The target was the bacterial ribosomal processing cysteine protease Prp.

Target sequence: MIRVNVFKDSDGNCRGIQLKGHAGYDDYGRDIICASVSALALNMANSVEQFTDDGFDGSVEEESGAFEFSFTGNISAESKLLMDSLILGLRNIAETYGEQYIKIRFEEV

Starting nanobody, numbered sequentially along its chain: QLQLVESGGGLVQAGGSMRLSCAASRNIGFYIMGWHRQAPGKQRELVAKIFSDSTDYADSVKGRFTISRDNTKNTVYLQMNSLKVEDTAVYYCAAIMIFGGRTYWGQGTQVTVSS

This is the structural model for those sequences.
């Protein structure tokens, strides 16, 4: 199961996200759920970096694909949209395959 | 955008050691970080790269050079030991965001190895 933690700030904006674990849908390197989740998350981080001046911290673990991302300052409207797009994609994957493979939690920070 | 600033270059005698540093303007956890070099009249070549815990080296520097990083300082290092005259080059720090297409380059730092 992939565990998704979305961290909301006091204004309700998504300030950060963590992805941990494996879907267990198929073998490592062939898991379409893991591959889809990784592509969406990495594309979001890339898009924030390429299209905005917003500050962020984070990392990806090469072997596991564990992903962490957090904004370190102001969150632009563009970054809000990019994060909402990621969350939409992850919800769609969770609805398609089921909570046994991916589960999303929202937490306040 | 991402800015890279190299330091630590200079003049060193053959057989000596030198450490290069590359300070990044932002967290490096998403970047493949690397060192390239360009000797006069030659093409720029990859020397070493690091992502997460994975490292890779050009054959000409294996066993002599070590790439490392400090994520808390957003800094990448190249430890160069047993230096040879043929290591003389401008050394460039490079970064490419994983899954990204753009490469960021530093301005370069000159390393000169004298016999």
């Amino acid at each position: 199961m992939i565990r998704v933690n979305v961290f909301k700030d006091s204004d309700g904006n998504c300030r950060g996200i963590q992805l941990k674990g494996h879907a267990g849908y198929d073998d490592y390197g062939r898991d379409i759920i893991c591959a889809s989740v990784s592509a969406l998350a990495l594309n979001m981080a890339n898009s924030v970096e390429q299209f905005t001046d917003d500050g962020f911290d984070g990392s990806v673990e090469e072997e596991s694909g564990a992903f962490e991302f957090s904004f370190t300052g102001n969150i632009s409207a563009e970054s809000k949209l990019l994060m909402d797009s990621l969350i939409l994609g992850l919800r769609n994957i969770a609805e398609t395959y089921g909570e046994q493979y991916i589960k999303i939690r929202f937490e306040e920070v | 955008q991402l800015q890279l600033v190299e330091s630590g270059g200079g003049l060193v005698q053959a057989g000596g050691s030198m450490r290069l540093s590359c300070a990044a303007s932002r967290n490096i956890g998403f970047y493949i970080m690397g060192w390239h070099r360009q000797a006069p009249g030659k093409q720029r070549e990859l020397v070493a790269k690091i992502f997460s815990d994975s490292t890779d080296y050009a054959d000409s520097v294996k066993g002599r050079f070590t790439i490392s990083r400090d994520n808390t300082k957003n800094t990448v290092y190249l430890q160069m030991n047993s230096l040879k005259v043929e290591d003389t080059a401008v050394y460039y720090c490079a970064a490419i965001m994983i899954f990204g297409g753009r490469t960021y380059w530093g301005q370069g730092t000159q390393v000169t190895v004298s016999s």

All structures, and the direction of every change in binding, were predicted by computation and not checked by measurement.

## Step 1: S54Y

The edit S54Y, in the binder's CDR2 loop, was disfavored by the calculation. Ser54 had made a hydrogen bond to the target's Glu62, and with tyrosine there the binder could not be placed reliably. A rigid ring may have been hard to fit where a small hydroxyl had sat. The starting nanobody remained the working design.

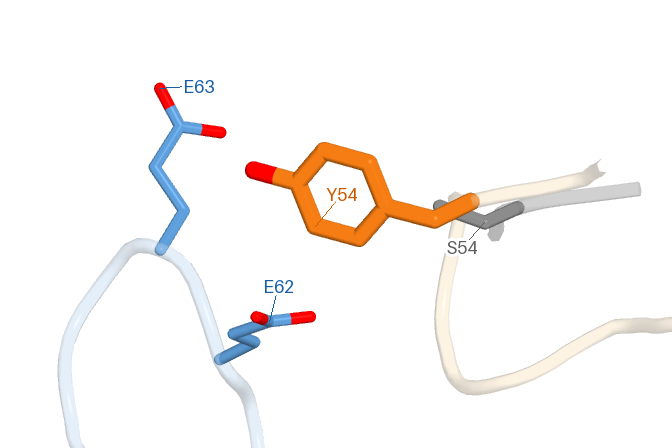
S54Y beside the target's Glu62 and Glu63, with the old side chain in gray, the new one in orange and target residues in blue. Throughout, dashed lines are the polar contacts of just the one model drawn; the discussion ignores those that don't recur across predictions.

## Step 2: R26N and G29N

With R26N and G29N in CDR1, the nanobody was expected to be a much weaker binder, and neither edit was kept. Arg26 had rested against the target's Phe56, while Gly29 had skimmed the target strand from Gly58 to Val60. No dependable complex emerged, so lost packing and crowding at the strand were both possible causes.

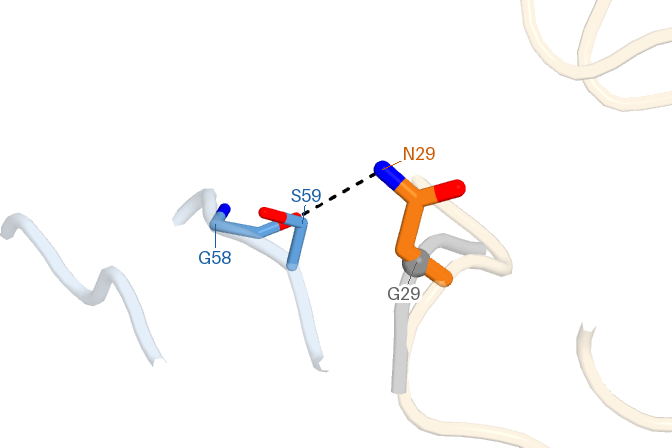
G29N with the target's Gly58 and Ser59.

## Step 3: F30L and F51M

The calculation favored F30L in CDR1 together with F51M in CDR2, and both entered the working design. Leu30 still lay against the target's Phe56, Gly58, Ser59 and Phe67, though it gave up Ala45 and Phe69. Phe51 had covered the target's Val60 and Glu62, whereas methionine only brushed Glu62.

Elsewhere, the binder's Ser52 settled against Glu62, and its Ile98 against the target's Leu42. Removing the rings may have let neighboring residues sit closer.

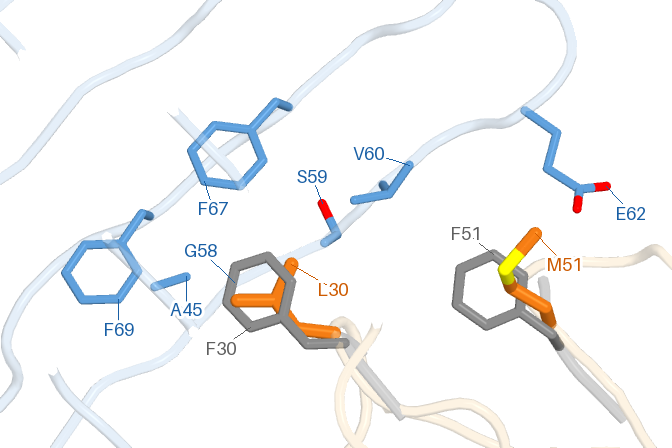
F30L and F51M among the target's Ala45, Gly58, Ser59, Val60, Glu62, Phe67 and Phe69.

## Step 4: S54K and Y104L

Pairing S54K in CDR2 with Y104L in CDR3 gave an expected weaker binder, which was set aside. Lys54 leaned on the target's Glu62, which serine had only grazed, but formed no salt bridge, and the binder's Ser52 lost its packing there. Leu104 gave up tyrosine's hydrogen bond and close fit to the target's Glu49. Those losses perhaps outweighed a new bond from the binder's Gly100 backbone to the target's Asn46.

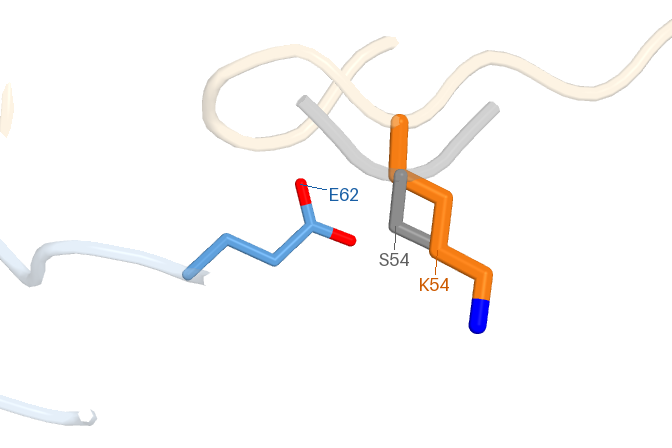
S54K next to the target's Glu62.

## Step 5: G29I and M97T

G29I in CDR1 and M97T in CDR3 were strongly disfavored by the calculation and were dropped. Gly29 had lain lightly along the target's strand, and Met97 had reached across the target's Ala45, Asn46, Glu49 and Phe56. The variant's placement was uncertain. Threonine was plausibly too short for that patch, or isoleucine too bulky beside the strand.

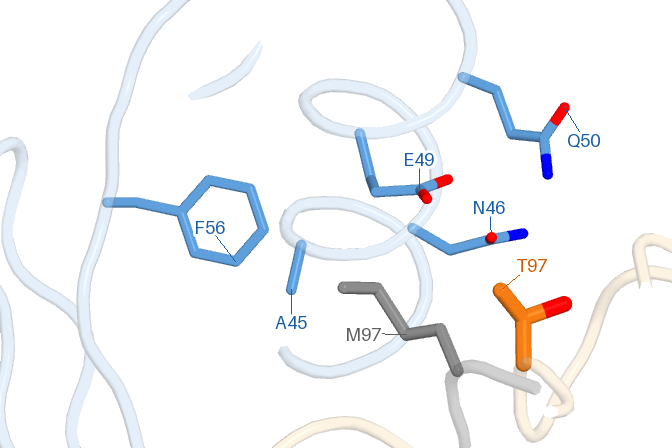
M97T, overlaid on the earlier design's pose, with the target's Ala45, Asn46, Glu49, Gln50 and Phe56.

## Step 6: M51Y and F99V

M51Y in CDR2 with F99V in CDR3 was expected to bind much more weakly, so the working design stood. Val99 touched the target's Leu42 and Asn46 but lacked the hydrogen bond that Phe99's backbone had made to Asn46. Tyr51, like methionine, made only glancing contact. The binder's Ser52 and Met97 also slipped off the target's Glu62 and Phe56, respectively, suggesting a disturbance beyond the edited sites.

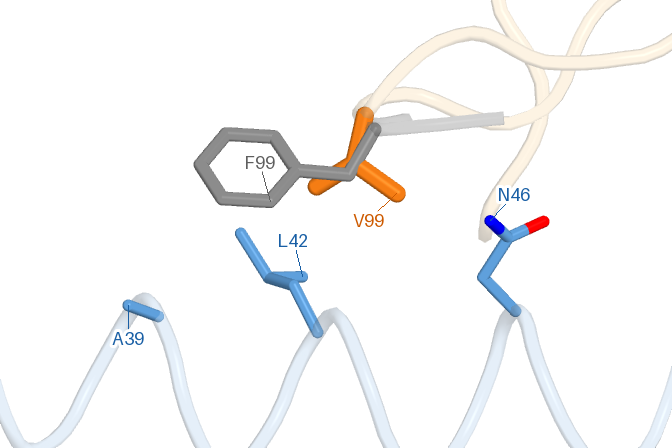
F99V near the target's Ala39, Leu42 and Asn46.

## Step 7: N27R and G100Q

N27R in CDR1, combined with G100Q in CDR3, was heavily disfavored and went no further. Asn27 had sat against the target's Asp57 and hydrogen-bonded to the backbone of its Gly58, while Gly100 had just reached the target's Asn46. Arginine might seem a natural partner for aspartate, but there was no trustworthy structure to show such a pairing or to separate the edits.

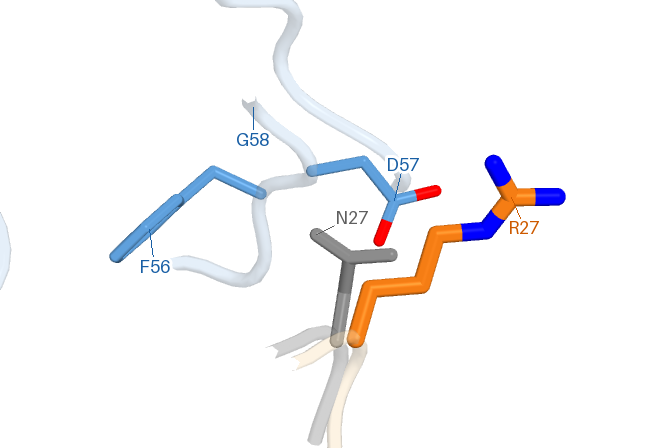
N27R alongside the target's Phe56, Asp57 and Gly58.

## Step 8: I98W and R102S

The CDR3 edits I98W and R102S left predicted binding about the same and were not adopted. Trp98 kept isoleucine's contacts with the target's Leu42 and Val60 and extended to Glu62, while Ser102, like arginine, hardly met the target's Gln50. The binder's Gly29 and Ser52 gained hydrogen bonds to Val60 and Glu62, respectively, but its Asn27 lost the bond to the target's Gly58. Gains and losses may have cancelled.

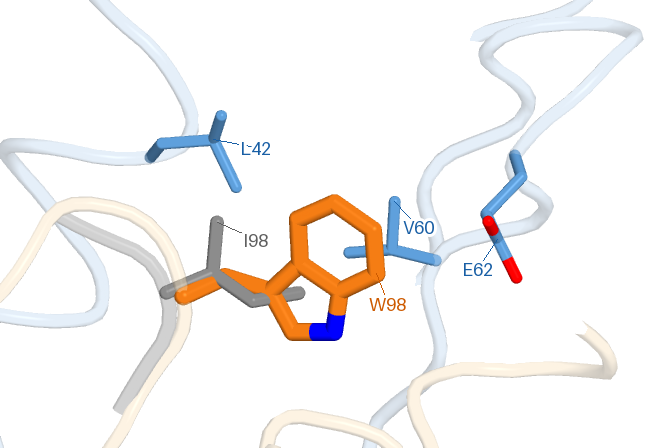
I98W with the target's Leu42, Val60 and Glu62.

## Step 9: S54M

S54M in CDR2 was neither favored nor disfavored, and serine stayed. Methionine fitted more closely against the target's Glu62, but the binder's Ser52 lost its own packing there, apparently an even trade. Position 54 could thus accept a larger side chain, perhaps because methionine flexes where tyrosine's ring cannot.

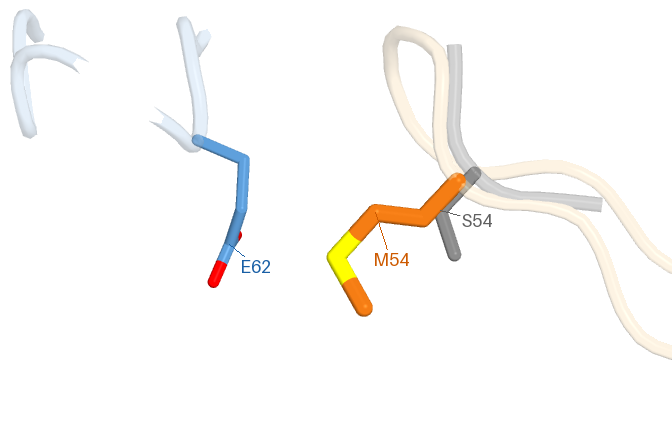
S54M beside the target's Glu62.

## Step 10: D53T and F99G

D53T in CDR2 and F99G in CDR3 produced an expected stronger binder, which became the working design. Asp53 had made no lasting target contact, whereas Thr53 hydrogen-bonded to the target's Glu62 through both backbone and side chain, as the neighboring Ser52 now did too. Replacing a negative charge with a hydroxyl probably made this loop a better host for a carboxylate.

Gly99 surrendered phenylalanine's contact with the target's Leu42 and its backbone bond to Asn46, but the binder's Ile98 backbone bonded to Asn46 instead. Neither edit could be credited alone.

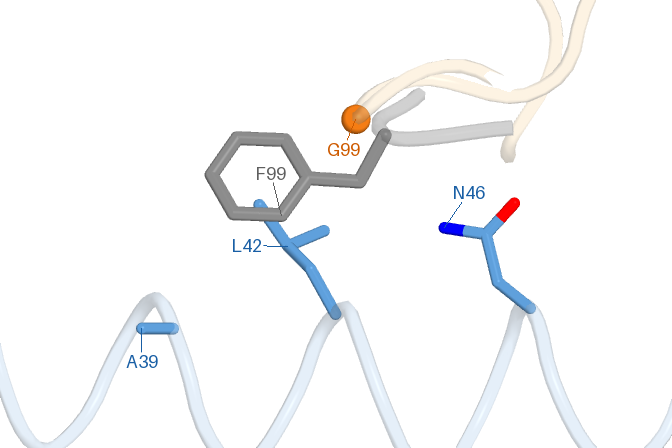
F99G near the target's Ala39, Leu42 and Asn46.

## Step 11: S52D

S52D in CDR2 made little difference to expected binding and was not carried forward. Serine's hydrogen bonds to the side chain of the target's Glu62 gave way to a bond to its backbone and packing along Val60, Glu61 and Glu62. That broader contact may have offset the cost of bringing like charges together.

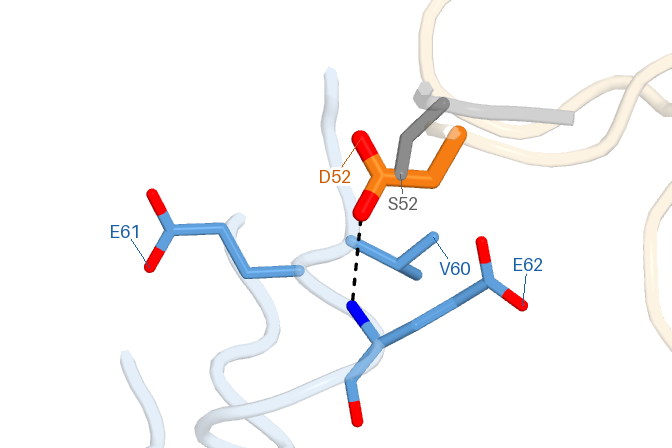
S52D with the target's Val60, Glu61 and Glu62.

## Step 12: M51Y and G99Y

M51Y in CDR2 and G99Y in CDR3 were disfavored by the calculation and left behind. Tyr51 exchanged methionine's packing against the target's Glu62 for a hydrogen bond to the backbone of Val60, and Tyr99 restored this position's contact with the target's Leu42. However, the binder's Ser52 lost its backbone bond to Glu62, so the cost may have lain in loosening the arrangement around that glutamate.

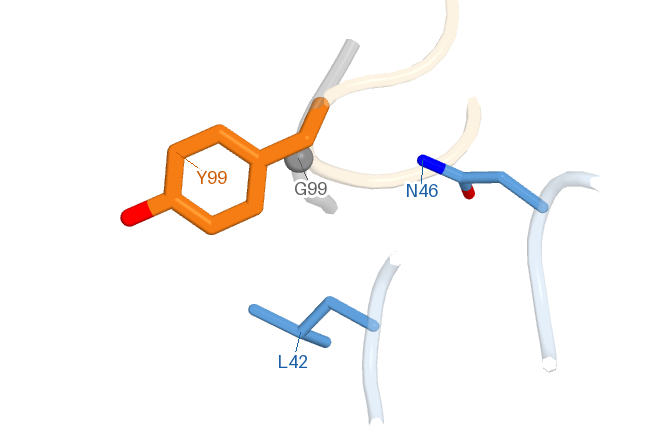
G99Y beside the target's Leu42 and Asn46.

## Step 13: R26K and G29D

R26K and G29D in CDR1 were expected to give a far weaker binder, and both were discarded. Lys26 kept the positive charge but little of arginine's contact with the target's Phe56. Asp29 pressed on the target's Ser59, where glycine had only skimmed. The binder's Asn27 lost its bond to the target's Gly58, and its Ile98 left Val60, as though the added side chain had nudged the binder off the strand.

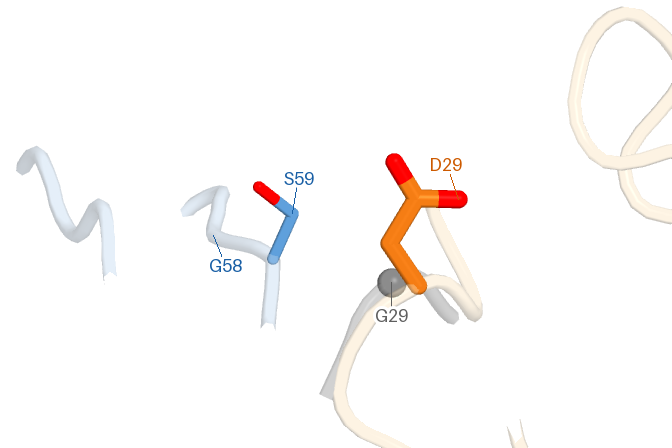
G29D with the target's Gly58 and Ser59.

## Step 14: N27K and M97K

N27K in CDR1 plus M97K in CDR3 was strongly disfavored, leaving the working design unchanged. Lys97 formed a salt bridge with the target's Glu49 and a bond to the backbone of Asn46, but abandoned methionine's contacts with Ala45 and Phe56. Lys27 stayed against the target's Asp57 without bonding to Gly58.

The binder's Arg26 also came off Phe56, and CDR2 lost some contacts with the target's Glu62 while gaining a bond to its backbone. The new charge pair seemingly could not repay these losses.

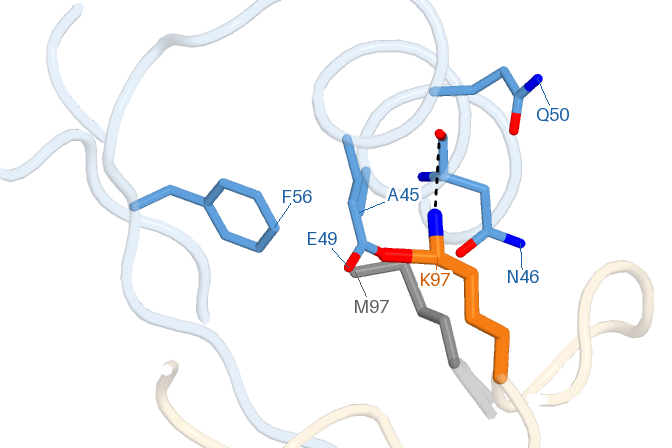
M97K among the target's Ala45, Asn46, Glu49, Gln50 and Phe56.

## Step 15: Y31D and Y104V

With Y31D in CDR1 and Y104V in CDR3, much weaker binding was predicted, so both tyrosines stayed. Each had hydrogen-bonded to the target's Glu49. The variant had no reliable binding geometry, but chemistry suggested a reason: valine cannot supply that bond, and aspartate would put a negative charge near the glutamate.

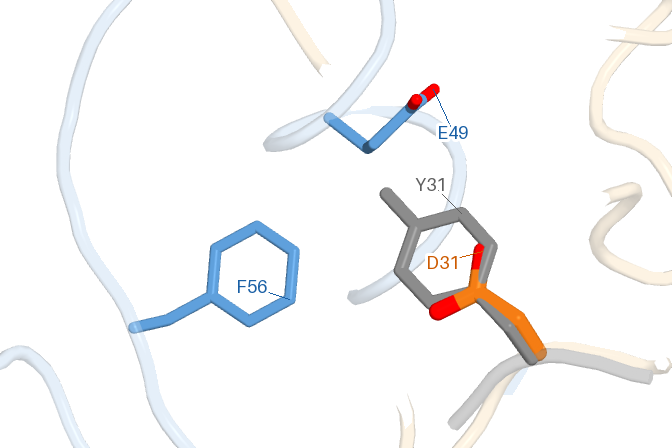
Y31D, overlaid on the earlier design's pose, with the target's Glu49 and Phe56.

## Step 16: L30F

L30F, restoring the original CDR1 residue, was disfavored by the calculation, and leucine was retained. Leu30 by now contacted the target's Phe56, Gly58, Ser59, Phe67 and Phe69. Phenylalanine added Ala45 and Val60, yet the binder's Asn27 lost its bond to Gly58 and its Ile98 lost Val60. This lone edit supported leucine directly, and suggested that the ring gained contact at its neighbors' expense.

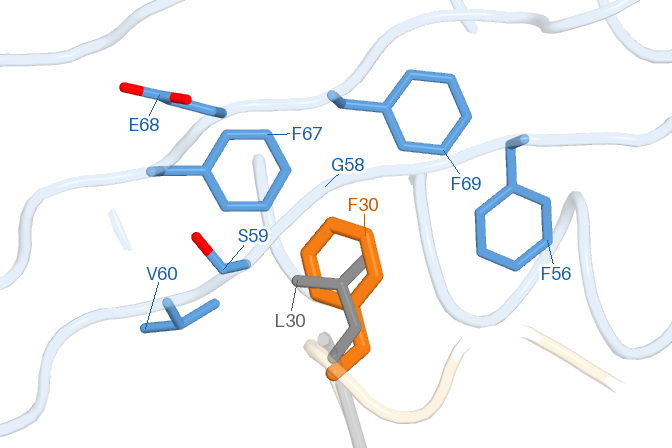
L30F among the target's Phe56, Gly58, Ser59, Val60, Phe67, Glu68 and Phe69.

## Step 17: S52F

S52F in CDR2 yielded an expected much weaker binder and was not kept. The ring lay on the target's Val60 and Glu62, but serine's hydrogen bonds to Glu62 vanished, along with the binder's Met51 packing and Ser54 backbone bond there. The binder's Asn27 also lost its bond to the target's Gly58, although its Gly100 gained one to Asn46. Since aspartate had been tolerated, nonpolar bulk was the likely problem.

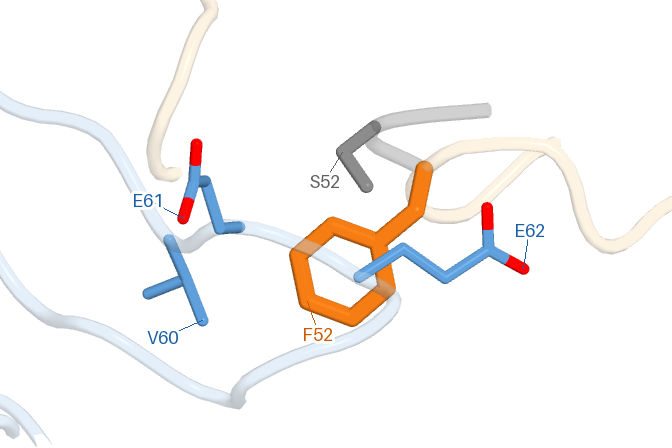
S52F beside the target's Val60, Glu61 and Glu62.

## Step 18: R26Y and N27H

R26Y and N27H in CDR1 came out about level with the working design, which was retained. Tyr26 lost arginine's contact with the target's Phe56 and found no stable replacement. His27 stayed against the target's Asp57 and hydrogen-bonded to it instead of to Gly58. Arg26 therefore appeared dispensable, at least alongside this alternative bond.

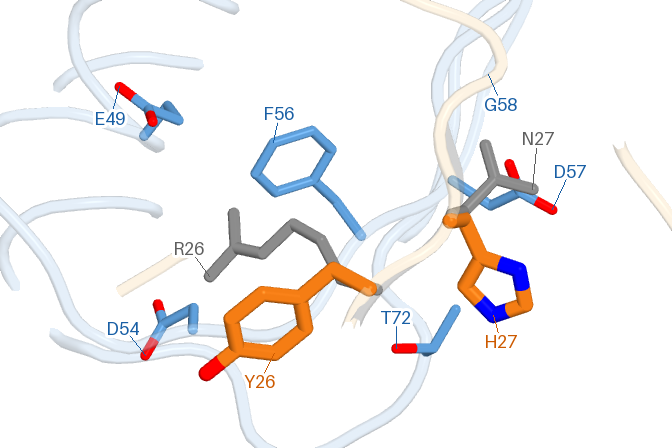
R26Y and N27H with the target's Glu49, Asp54, Phe56, Asp57, Gly58 and Thr72.

## Step 19: G101D

G101D in CDR3 was favored by the calculation and joined the working design. Glycine had scarcely reached the target's Gln50, whereas aspartate hydrogen-bonded to it. A carboxylate is a good acceptor for glutamine's amide, and the benefit probably came from adding that bond without sacrificing another contact.

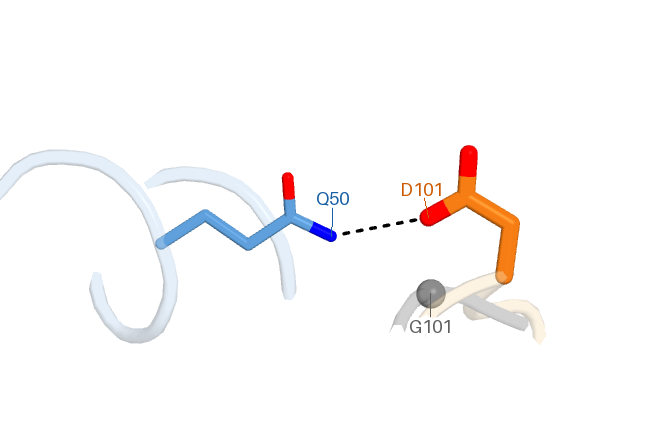
G101D next to the target's Gln50.

## The design and its target

The best design overall carried F30L, F51M, D53T, F99G and G101D. It was expected to be a far stronger binder than the starting nanobody, and its interface was modelled with confidence.

Final sequence: QLQLVESGGGLVQAGGSMRLSCAASRNIGLYIMGWHRQAPGKQRELVAKIMSTSTDYADSVKGRFTISRDNTKNTVYLQMNSLKVEDTAVYYCAAIMIGGDRTYWGQGTQVTVSS

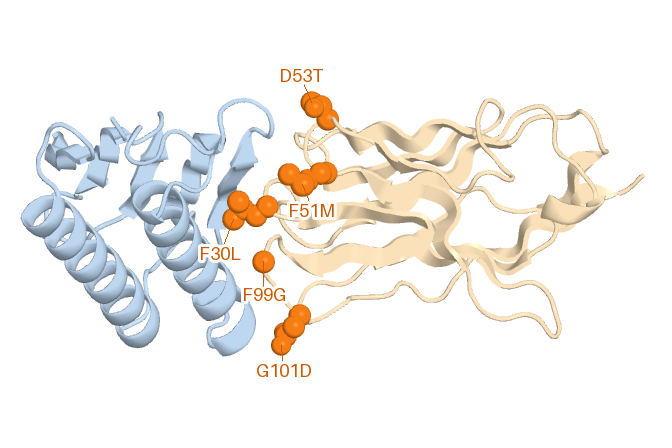
The whole final complex, with the target in pale blue, the binder in pale orange and side chains that differ from the start as orange spheres.

Along the target's strands, the predictions favored moderate bulk and well-placed hydrogen bonds. Leucine suited binder position 30 better than phenylalanine against the target's Phe56, Phe67 and Phe69, and binder position 27 appeared to need a side chain that could bond to Gly58 or Asp57. Around the target's Glu62, the favored arrangement was small hydroxyl residues at binder positions 52 to 54, with Met51 alongside.

On the target's helix, the favored binder placed nonpolar Met97 against Ala45 and nearby Phe56, and Ile98 against Leu42. Its Tyr31 and Tyr104 offered hydroxyls to Glu49, its Asp101 accepted a bond from Gln50, and its position 99 needed no ring.

The predictions argued against aromatic bulk at binder positions 30, 52 and 54. Less certainly, because the edits came in pairs, they discouraged replacing Gly29, Met97 or the tyrosines at 31 and 104, putting tyrosine at 51, or placing a long positive side chain at 27. An added contact was generally favored only when the surrounding hydrogen bonds and packing were preserved or replaced.